# A minibinder against a MarR-type helix-turn-helix protein

The surface this binder covers belongs to an HTH marR-type domain-containing protein. It is built mostly from helices, with a loop at one edge, and it mixes aliphatic and aromatic side chains with charged ones. The binder is a 65-residue miniprotein whose first helix supplies most of the starting contacts, with the rest coming from its second.

Target sequence: MRWLSERELRTWQGFLTAATVLTRLVEQQLKEEAGLSHPQYEVLVRLSAAPGGELRMTELAEVAVTSKSGLTYQVGQLEKAGLVRRKSCPSDVRGVVAALTDEGWRKLREVAPGHAELVRRHFVDGLSERQFAALSDGVDALAARLAPQEP

Starting binder sequence: MSVEERKRIIRKIIRALIAFMFLLATMYKTFKEEGAPGEEIESVKRHLEKAVRLAERLVKELKSL

This is the structural model for those sequences.
């Protein structure tokens, strides 16, 4: 077994540090611009990523980090804000579906440019073209090597 | 590594993926509404689907700890 060199340790630590700091900056920007708690923001994003902008409450609970009761509370708050609507499930009249409203989509579209600009400013533009190209090549190679072998 | 440390790391990764999904989902809807080239729409959709699947796997792992 060979230990990491000084350069390898520094690079690994720098990568972890950069990822942590960038994530924190993004979260702070989303909180400030959206005016939403992290659990509320997660709900909107999960719905936006789903086909038709909607998910059954049970499906949303399976993918959310928050508890089921916490999720129900947050969806209620988003519904009061006009960003989400709850409706009966077409395939199960006892099921409840949470769906993004047009206002919910408008909120996400309103915040998205600031998010993209933050990524550009601190990730893309923080590197020279040569540095970014080298990073891109390295990430592509790692992704190819580590790709899951799933059917 | 302790269970609590693993949970903390997994939560951070999930949060980063949610932020990425936010960008991708917004791009996807915007590109479709504006009639962007089909290849650009498909590229964003592919990245979004990958991010969603990874986040779902990590949430399952988090809840199993």
């Amino acid at each position: 077994m060979r230990w990491l060199s000084e350069r390898e340790l520094r690079t690994w630590q720098g990568f972890l540090t950069a990822a942590t700091v960038l994530t924190r900056l993004v979260e702070q920007q989303l909180k400030e611009e959206a005016g939403l708690s992290h659990p509320q923001y997660e709900v909107l994003v999960r719905l936006s990523a789903a086909p038709g902008g909607e998910l059954r409450m049970t499906e949303l609970a399976e993918v959310a980090v928050t508890s089921k009761s916490g999720l129900t509370y947050q969806v209620g708050q988003l519904e009061k804000a006009g960003l989400v609507r709850r409706k009966s499930c077409p395939s199960d009249v006892r099921g409840v579906v949470a769906a993004l409203t047009d206002e919910g989509w408008r909120k996400l579209r309103e915040v998205a440019p600031g998010h993209a600009e933050l990524v550009r400013r601190h990730f893309v533009d923080g590197l020279s073209e040569r540095q970014f190209a080298a990073l891109s090549d390295g990430v592509d190679a790692l992704a190819a090597r580590l790709a899951p072998q799933e059917p | 590594m302790s269970v609590e440390e693993r949970k903390r790391i997994i939560r951070k990764i999930i949060r980063a993926l949610i932020a990425f999904m936010f960008l991708l989902a917004t791009m996807y809807k915007t590109f479709k509404e504006e009639g962007a080239p089909g290849e650009e729409i498909e590229s964003v959709k592919r990245h979004l689907e990958k991010a969603v699947r990874l986040a779902e796997r990590l949430v399952k792992e988090l809840k199993s700890l």

Every structure and binding outcome here comes from computation, with no experimental measurement behind it. Each variant is made from the current lead, the best design so far, and is compared with it. Replacements always refer to binder positions.

## 1. F22A

With F22A, predicted binding is greatly improved. The binder's Phe22, on the first helix, touches target Leu30, Tyr41, Val45, Leu108, Val111, Ala112 and His115. Alanine keeps only Val45, while binder Ala19 gains packing against target Leu30 and His115. A long list of neighbours can signal crowding, and removing the ring may let the helix settle more comfortably. This variant becomes the current lead.

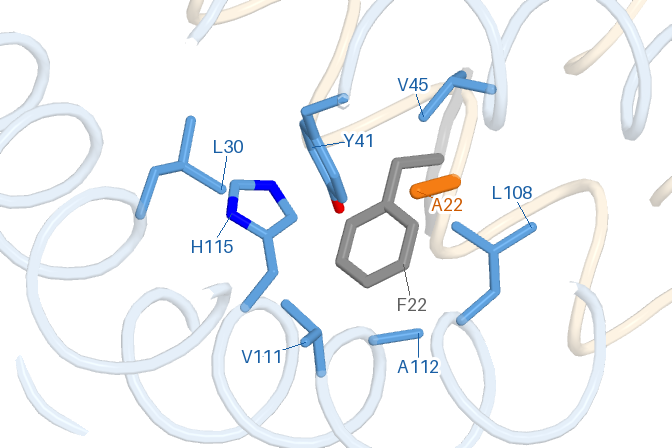
F22A, with the old side chain in gray, the new one in orange, and target residues including Tyr41, Val45 and Leu108 in blue. Throughout, dashed lines are the polar contacts of just the one model drawn; the description keeps to bonds found in a majority of the models.

## 2. A22V

The A22V variant is far inferior by the score. Valine retains target Val45 and adds Leu108 and Ala112, but binder Ala25 loses target Ser48. Both larger residues tried at position 22 fare much worse than alanine, suggesting that space is tight here. Ala22 stays.

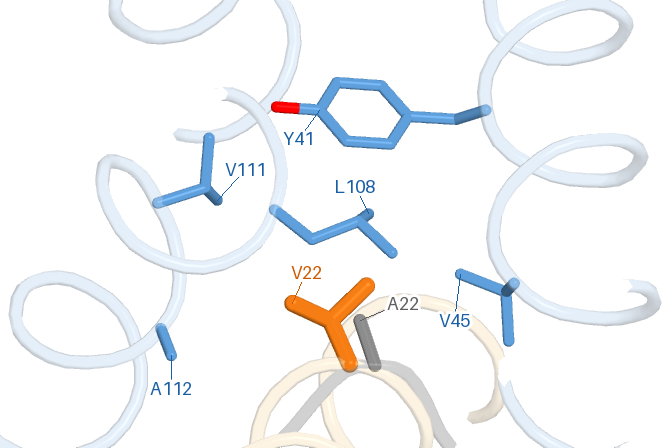
A22V among target Tyr41, Val45, Leu108, Val111 and Ala112.

## 3. M21I and T26V

Together, M21I and T26V improve predicted binding. On the first helix, Ile21 keeps methionine's contact with target Val45 but gives up Arg46. Val26 retains threonine's partners, target Arg109 and Ala112, and adds Leu108. Exchanging a hydroxyl for a methyl plausibly suits this largely nonpolar patch, although neither replacement is tested alone. Both are carried into the current lead.

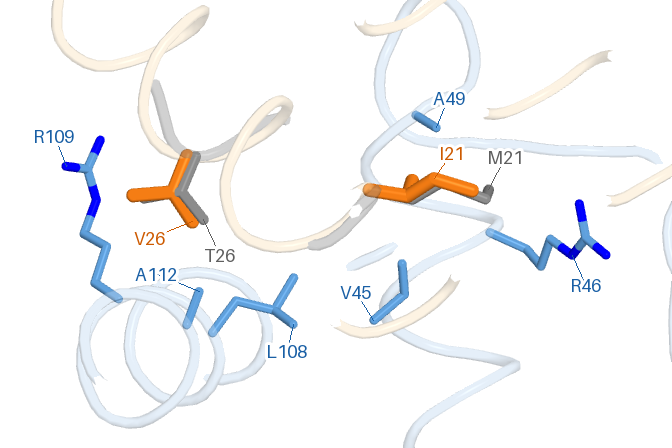
M21I and T26V with target Val45, Arg46, Leu108, Arg109 and Ala112.

## 4. F20V and K63E

Combining F20V with K63E is computed to be unfavorable. Binder Phe20 rests against target His115, which valine scarcely reaches. On the second helix, Lys63 hydrogen-bonds to the backbone of target Ala61, Glu62 and Ala64, whereas glutamate only grazes Glu62. A carboxylate cannot donate hydrogen bonds to backbone carbonyls as lysine does, but either replacement could account for the loss. Neither is kept.

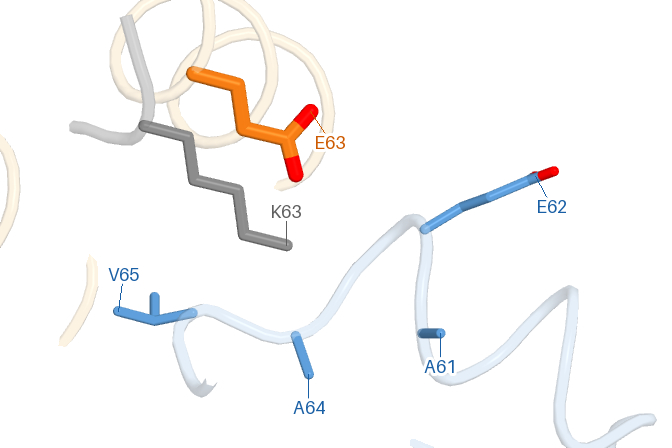
K63E beside target Ala61, Glu62, Ala64 and Val65.

## 5. A16M

Predicted binding is essentially unchanged by A16M. Binder Ala16 lies just within reach of target Thr23, Val26 and His115. Methionine makes fuller contact with the first two, while binder Ile18 loses target Arg46. The extra packing brings no evident net benefit, so the current lead stands.

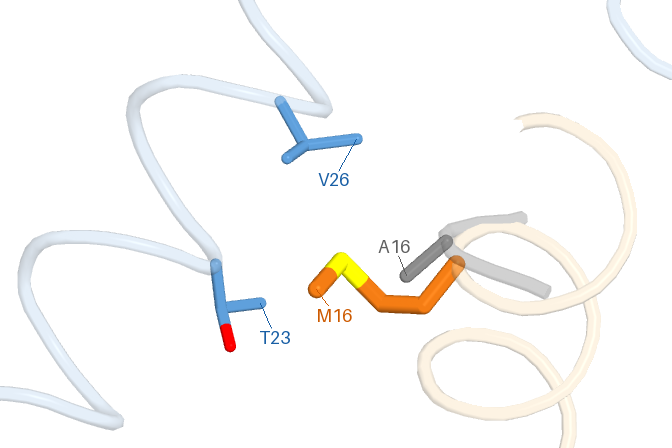
A16M next to target Thr23 and Val26.

## 6. I18K and L62E

The pair I18K and L62E sharply reduces predicted binding. In the current lead, Ile18 lies against target Tyr41, Glu42, Val45 and Arg46, and Leu62 meets Val65 in the target's loop. The variant cannot be placed reliably on the target, so its contacts are unknown. Putting charges at two hydrophobic contacts probably carries a heavy desolvation cost, though their shares cannot be separated. Both are discarded.

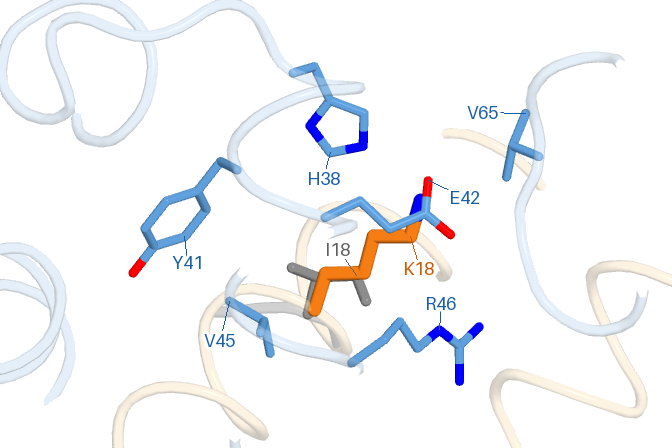
I18K, with the variant laid onto the earlier design's pose, near target Tyr41, Glu42, Val45 and Arg46.

## 7. F20L

F20L leaves predicted binding about the same. Leucine gives up most of phenylalanine's contact with target His115, so that aromatic contact appears dispensable. This hints that K63E matters in variant 4, although leucine is not a direct test of valine. The current lead keeps Phe20.

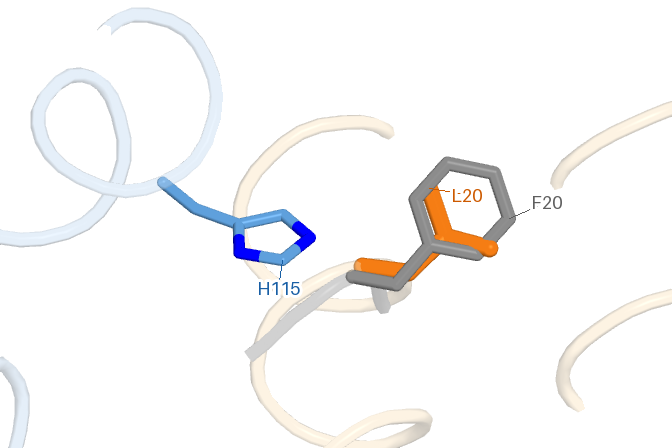
F20L alongside target His115.

## 8. A19P and A55H

With A19P and A55H, the variant is level with the current lead by the score. Pro19 keeps target His115 and trades Leu30 for Val26. On the second helix, Ala55 hardly reaches target Arg46, while histidine packs against it and forms a hydrogen bond. Binder Glu56 also gains a salt bridge to that arginine, but binder Ile18 and Phe20 lose contacts. Gains and losses may cancel, and neither replacement is adopted.

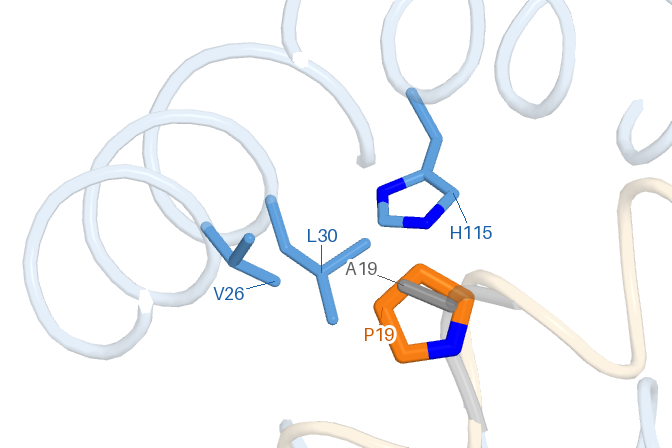
A19P with target Val26, Leu30 and His115.

## 9. L23V

L23V is computed to be roughly neutral. Valine preserves this first-helix position's contacts with target His115 and Ala116 and adds Ala112, while binder Phe20, Ala22 and Val26 each shed some packing. The site seems to accept either aliphatic side chain. Leu23 remains.

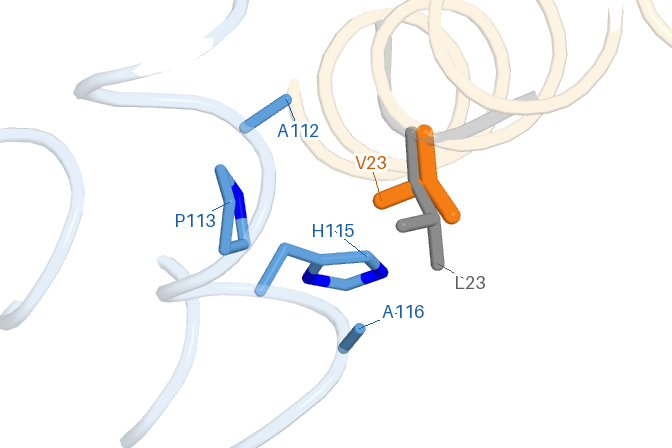
L23V facing target Ala112, Pro113, His115 and Ala116.

## 10. E56N

The E56N variant is superior by the score. Glu56, on the binder's second helix, leans against target Val63, whereas asparagine hydrogen-bonds to target Arg46. Binder Ile18 loses its contact with that arginine. A shorter polar side chain may meet Arg46 more comfortably while sparing a carboxylate the nonpolar surroundings of Val63. Asn56 joins the current lead.

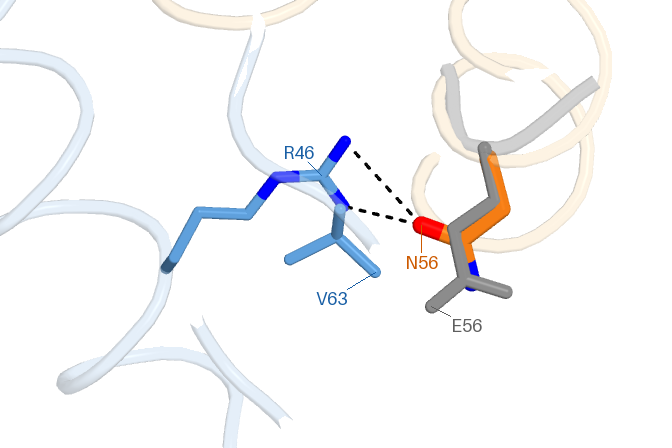
E56N with target Arg46 and Val63.

## 11. R15L and A22V

R15L with A22V is computed to be strongly unfavorable. Binder Arg15 forms a salt bridge with target Glu27 and lies against His38. Leucine keeps His38 and adds target Leu30, but cannot pair with a charge. Val22 exchanges target Tyr41 for Leu108. Because A22V alone is already very costly in variant 2, this result says little about the worth of the salt bridge. Neither replacement is retained.

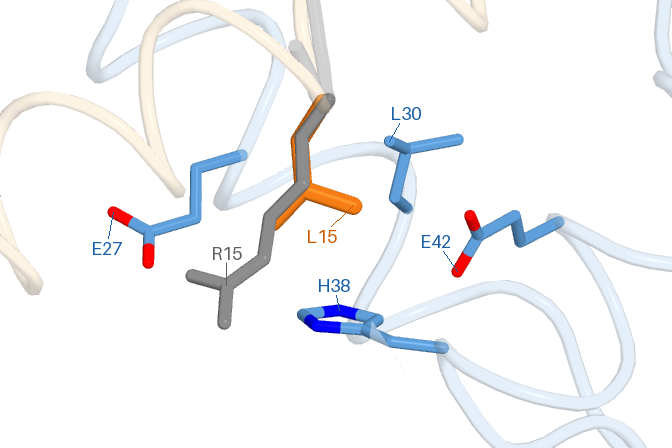
R15L among target Glu27, Leu30, His38 and Glu42.

## 12. N56D

After N56D, predicted binding is effectively unchanged. The hydrogen bond to target Arg46 becomes a salt bridge, and binder Thr30 loses its hydrogen bond to target Arg109. Aspartate has glutamate's charge yet performs like asparagine, suggesting that length matters more than charge at position 56. Asn56 stays.

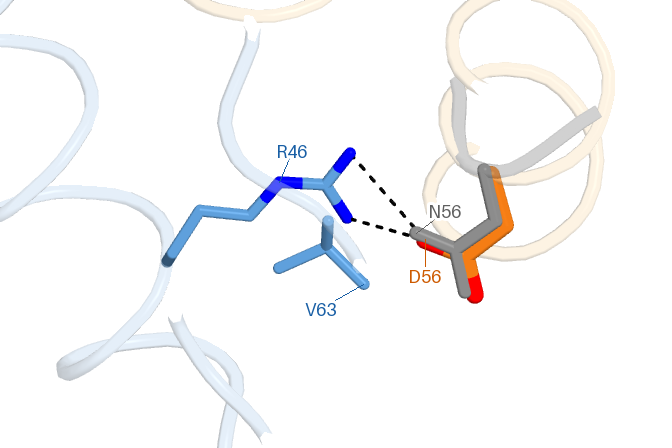
N56D beside target Arg46 and Val63.

## 13. A19Y and N56D

Predicted binding is reduced when A19Y accompanies N56D. Binder Ala19 touches target Leu30 and His115, while tyrosine spreads across Val26, Glu27, Leu30, His38 and Tyr41. Neither it nor binder Phe20 now packs against His115. Asp56 again pairs with target Arg46. Since N56D alone is neutral, tyrosine is the likely cause, perhaps because its bulk disturbs the seating of the helix. The current lead stands.

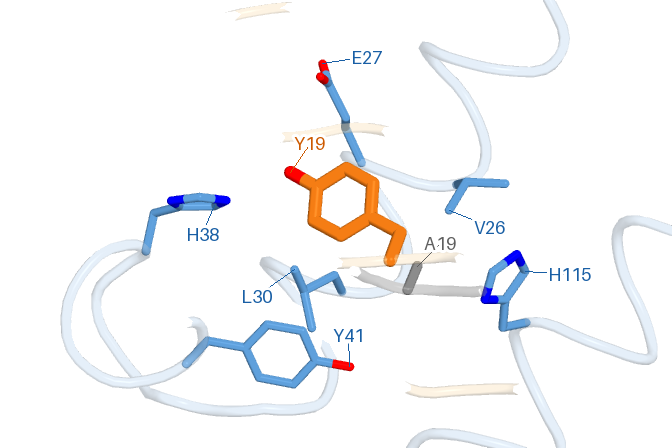
A19Y amid target Val26, Glu27, Leu30, His38, Tyr41 and His115.

## 14. K12A

K12A makes no clear difference by the score. Lys12, on the binder's first helix, rests against target Glu27 without a salt bridge, and alanine only brushes Glu27 and Thr23. The lysine appears to contribute little, but with no gain from replacing it, it stays.

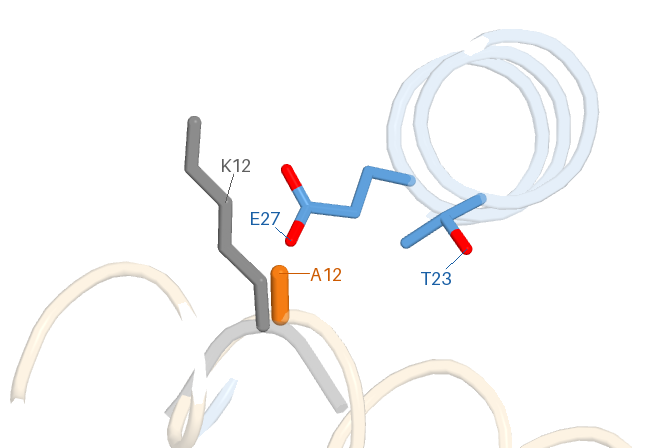
K12A near target Thr23 and Glu27.

## 15. A19P

On its own, A19P leaves predicted binding about unchanged. Proline holds target His115 but loses Leu30, and binder Arg15 loses its salt bridge to target Glu27. Proline usually strains a helix, and the contacts do not explain why it is tolerated, though its compactness may help. Ala19 is kept.

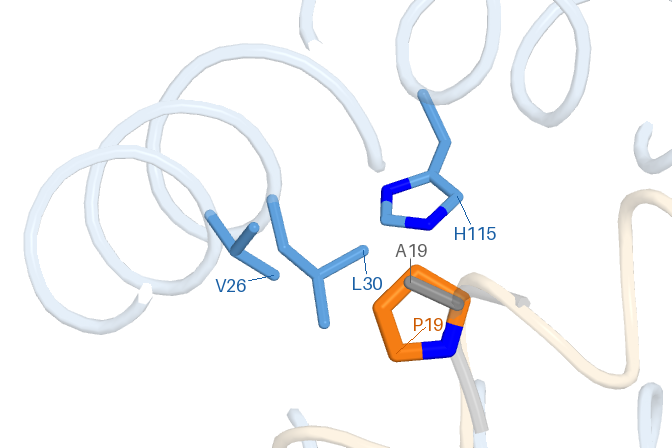
A19P shown with target Val26, Leu30 and His115.

## 16. A19R and K29G

The variant carrying A19R and K29G is inferior by the score. Arg19 keeps target Leu30, adds Val26, hydrogen-bonds to His38 and His115, and forms a salt bridge with Glu27 as binder Arg15 loses its own. Further along the helix, glycine gives up the packing of Lys29 against target Trp105 and Arg109, though it also removes a positive charge near that arginine. Crowding at 19, lost packing at 29 or glycine's flexibility could each contribute. Both replacements are dropped.

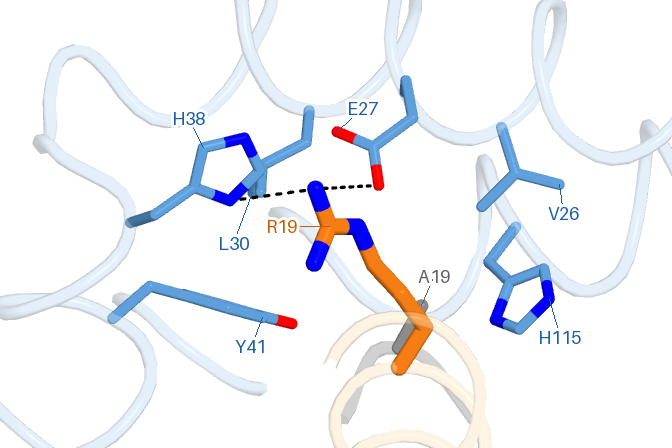
A19R with target Val26, Glu27, Leu30, His38, Tyr41 and His115.

## 17. A19F and T30R

A19F paired with T30R reduces predicted binding. Phenylalanine adds target Val26 and Tyr41 to alanine's contacts, while binder Phe20 again loses target His115. Binder Thr30 hydrogen-bonds to target Arg109, but Arg30 finds no stable partner, possibly through charge repulsion. The result fits a size limit at position 19 without isolating it, and neither replacement is carried forward.

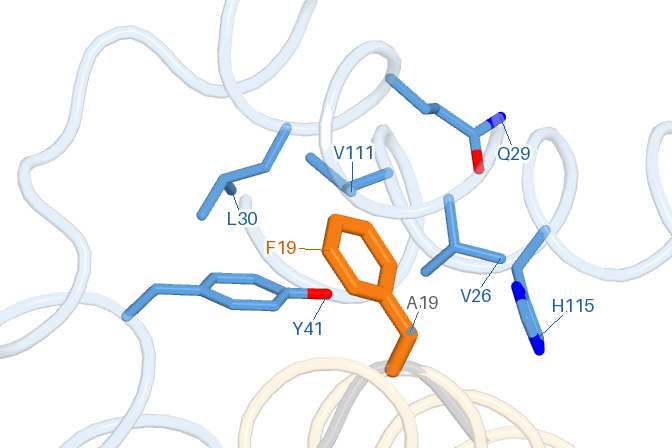
A19F among target residues including Val26, Leu30, Tyr41 and His115.

## 18. A25L and K63L

A25L together with K63L is computed to be unfavorable. On the first helix, Leu25 keeps alanine's contact with target Ser48 and adds Ala49. Leu63 cannot make lysine's hydrogen bonds to the target backbone and merely skims Ala64. That loss echoes variant 4, although added bulk at 25 may also count. The current lead is retained.

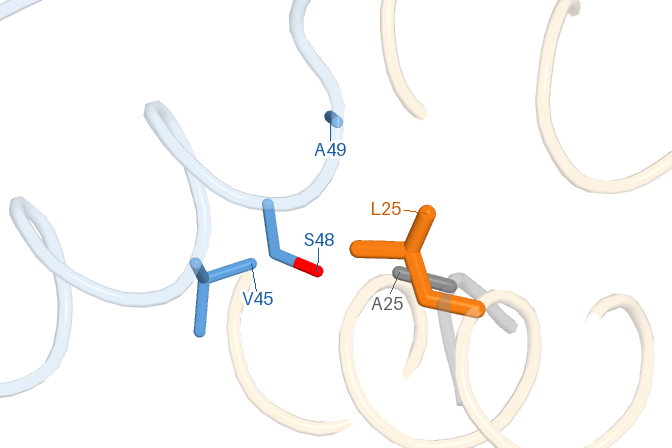
A25L beside target Val45, Ser48 and Ala49.

## The best design

Variant 10, carrying M21I, F22A, T26V and E56N, is the best of the series. It is far superior to the starting design by the score, and its interface is modelled with confidence.

Final binder sequence: MSVEERKRIIRKIIRALIAFIALLAVMYKTFKEEGAPGEEIESVKRHLEKAVRLANRLVKELKSL

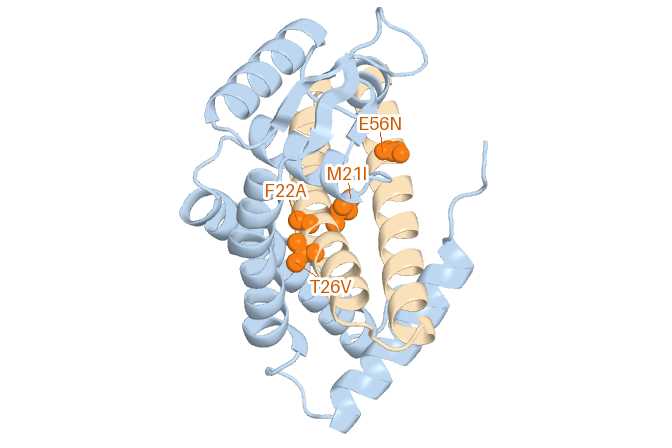
The whole final complex, with the target in pale blue, the binder in pale orange and the side chains that differ from the start as orange spheres.

## What this target wants from a binder

The predictions favor a first helix with a nonpolar face and small side chains at its centre. The clearest preference is for alanine at binder position 22, against target Tyr41 and Val45, with a compact residue also favored at 19, near target Leu30 and His115. Around them, binder Ile18 and Ile21 cover target Val45, binder Val26 meets target Leu108, and Leu62 on the second helix reaches target Val65. The evidence for these hydrophobic residues comes only from paired replacements.

On the second helix, the predictions favor a short polar residue at 56, asparagine or aspartate, facing target Arg46. Lysine at 63, bonded to the target backbone, also looks worth keeping, though it is never varied alone. Binder positions 12, 16, 20 and 23 each tolerate the single replacement tried.

The changes to avoid are valine or phenylalanine at 22, bulky residues at 19, and charges introduced together at 18 and 62. On this surface, predicted binding seems to depend more on how well a side chain fits than on how many target residues it touches.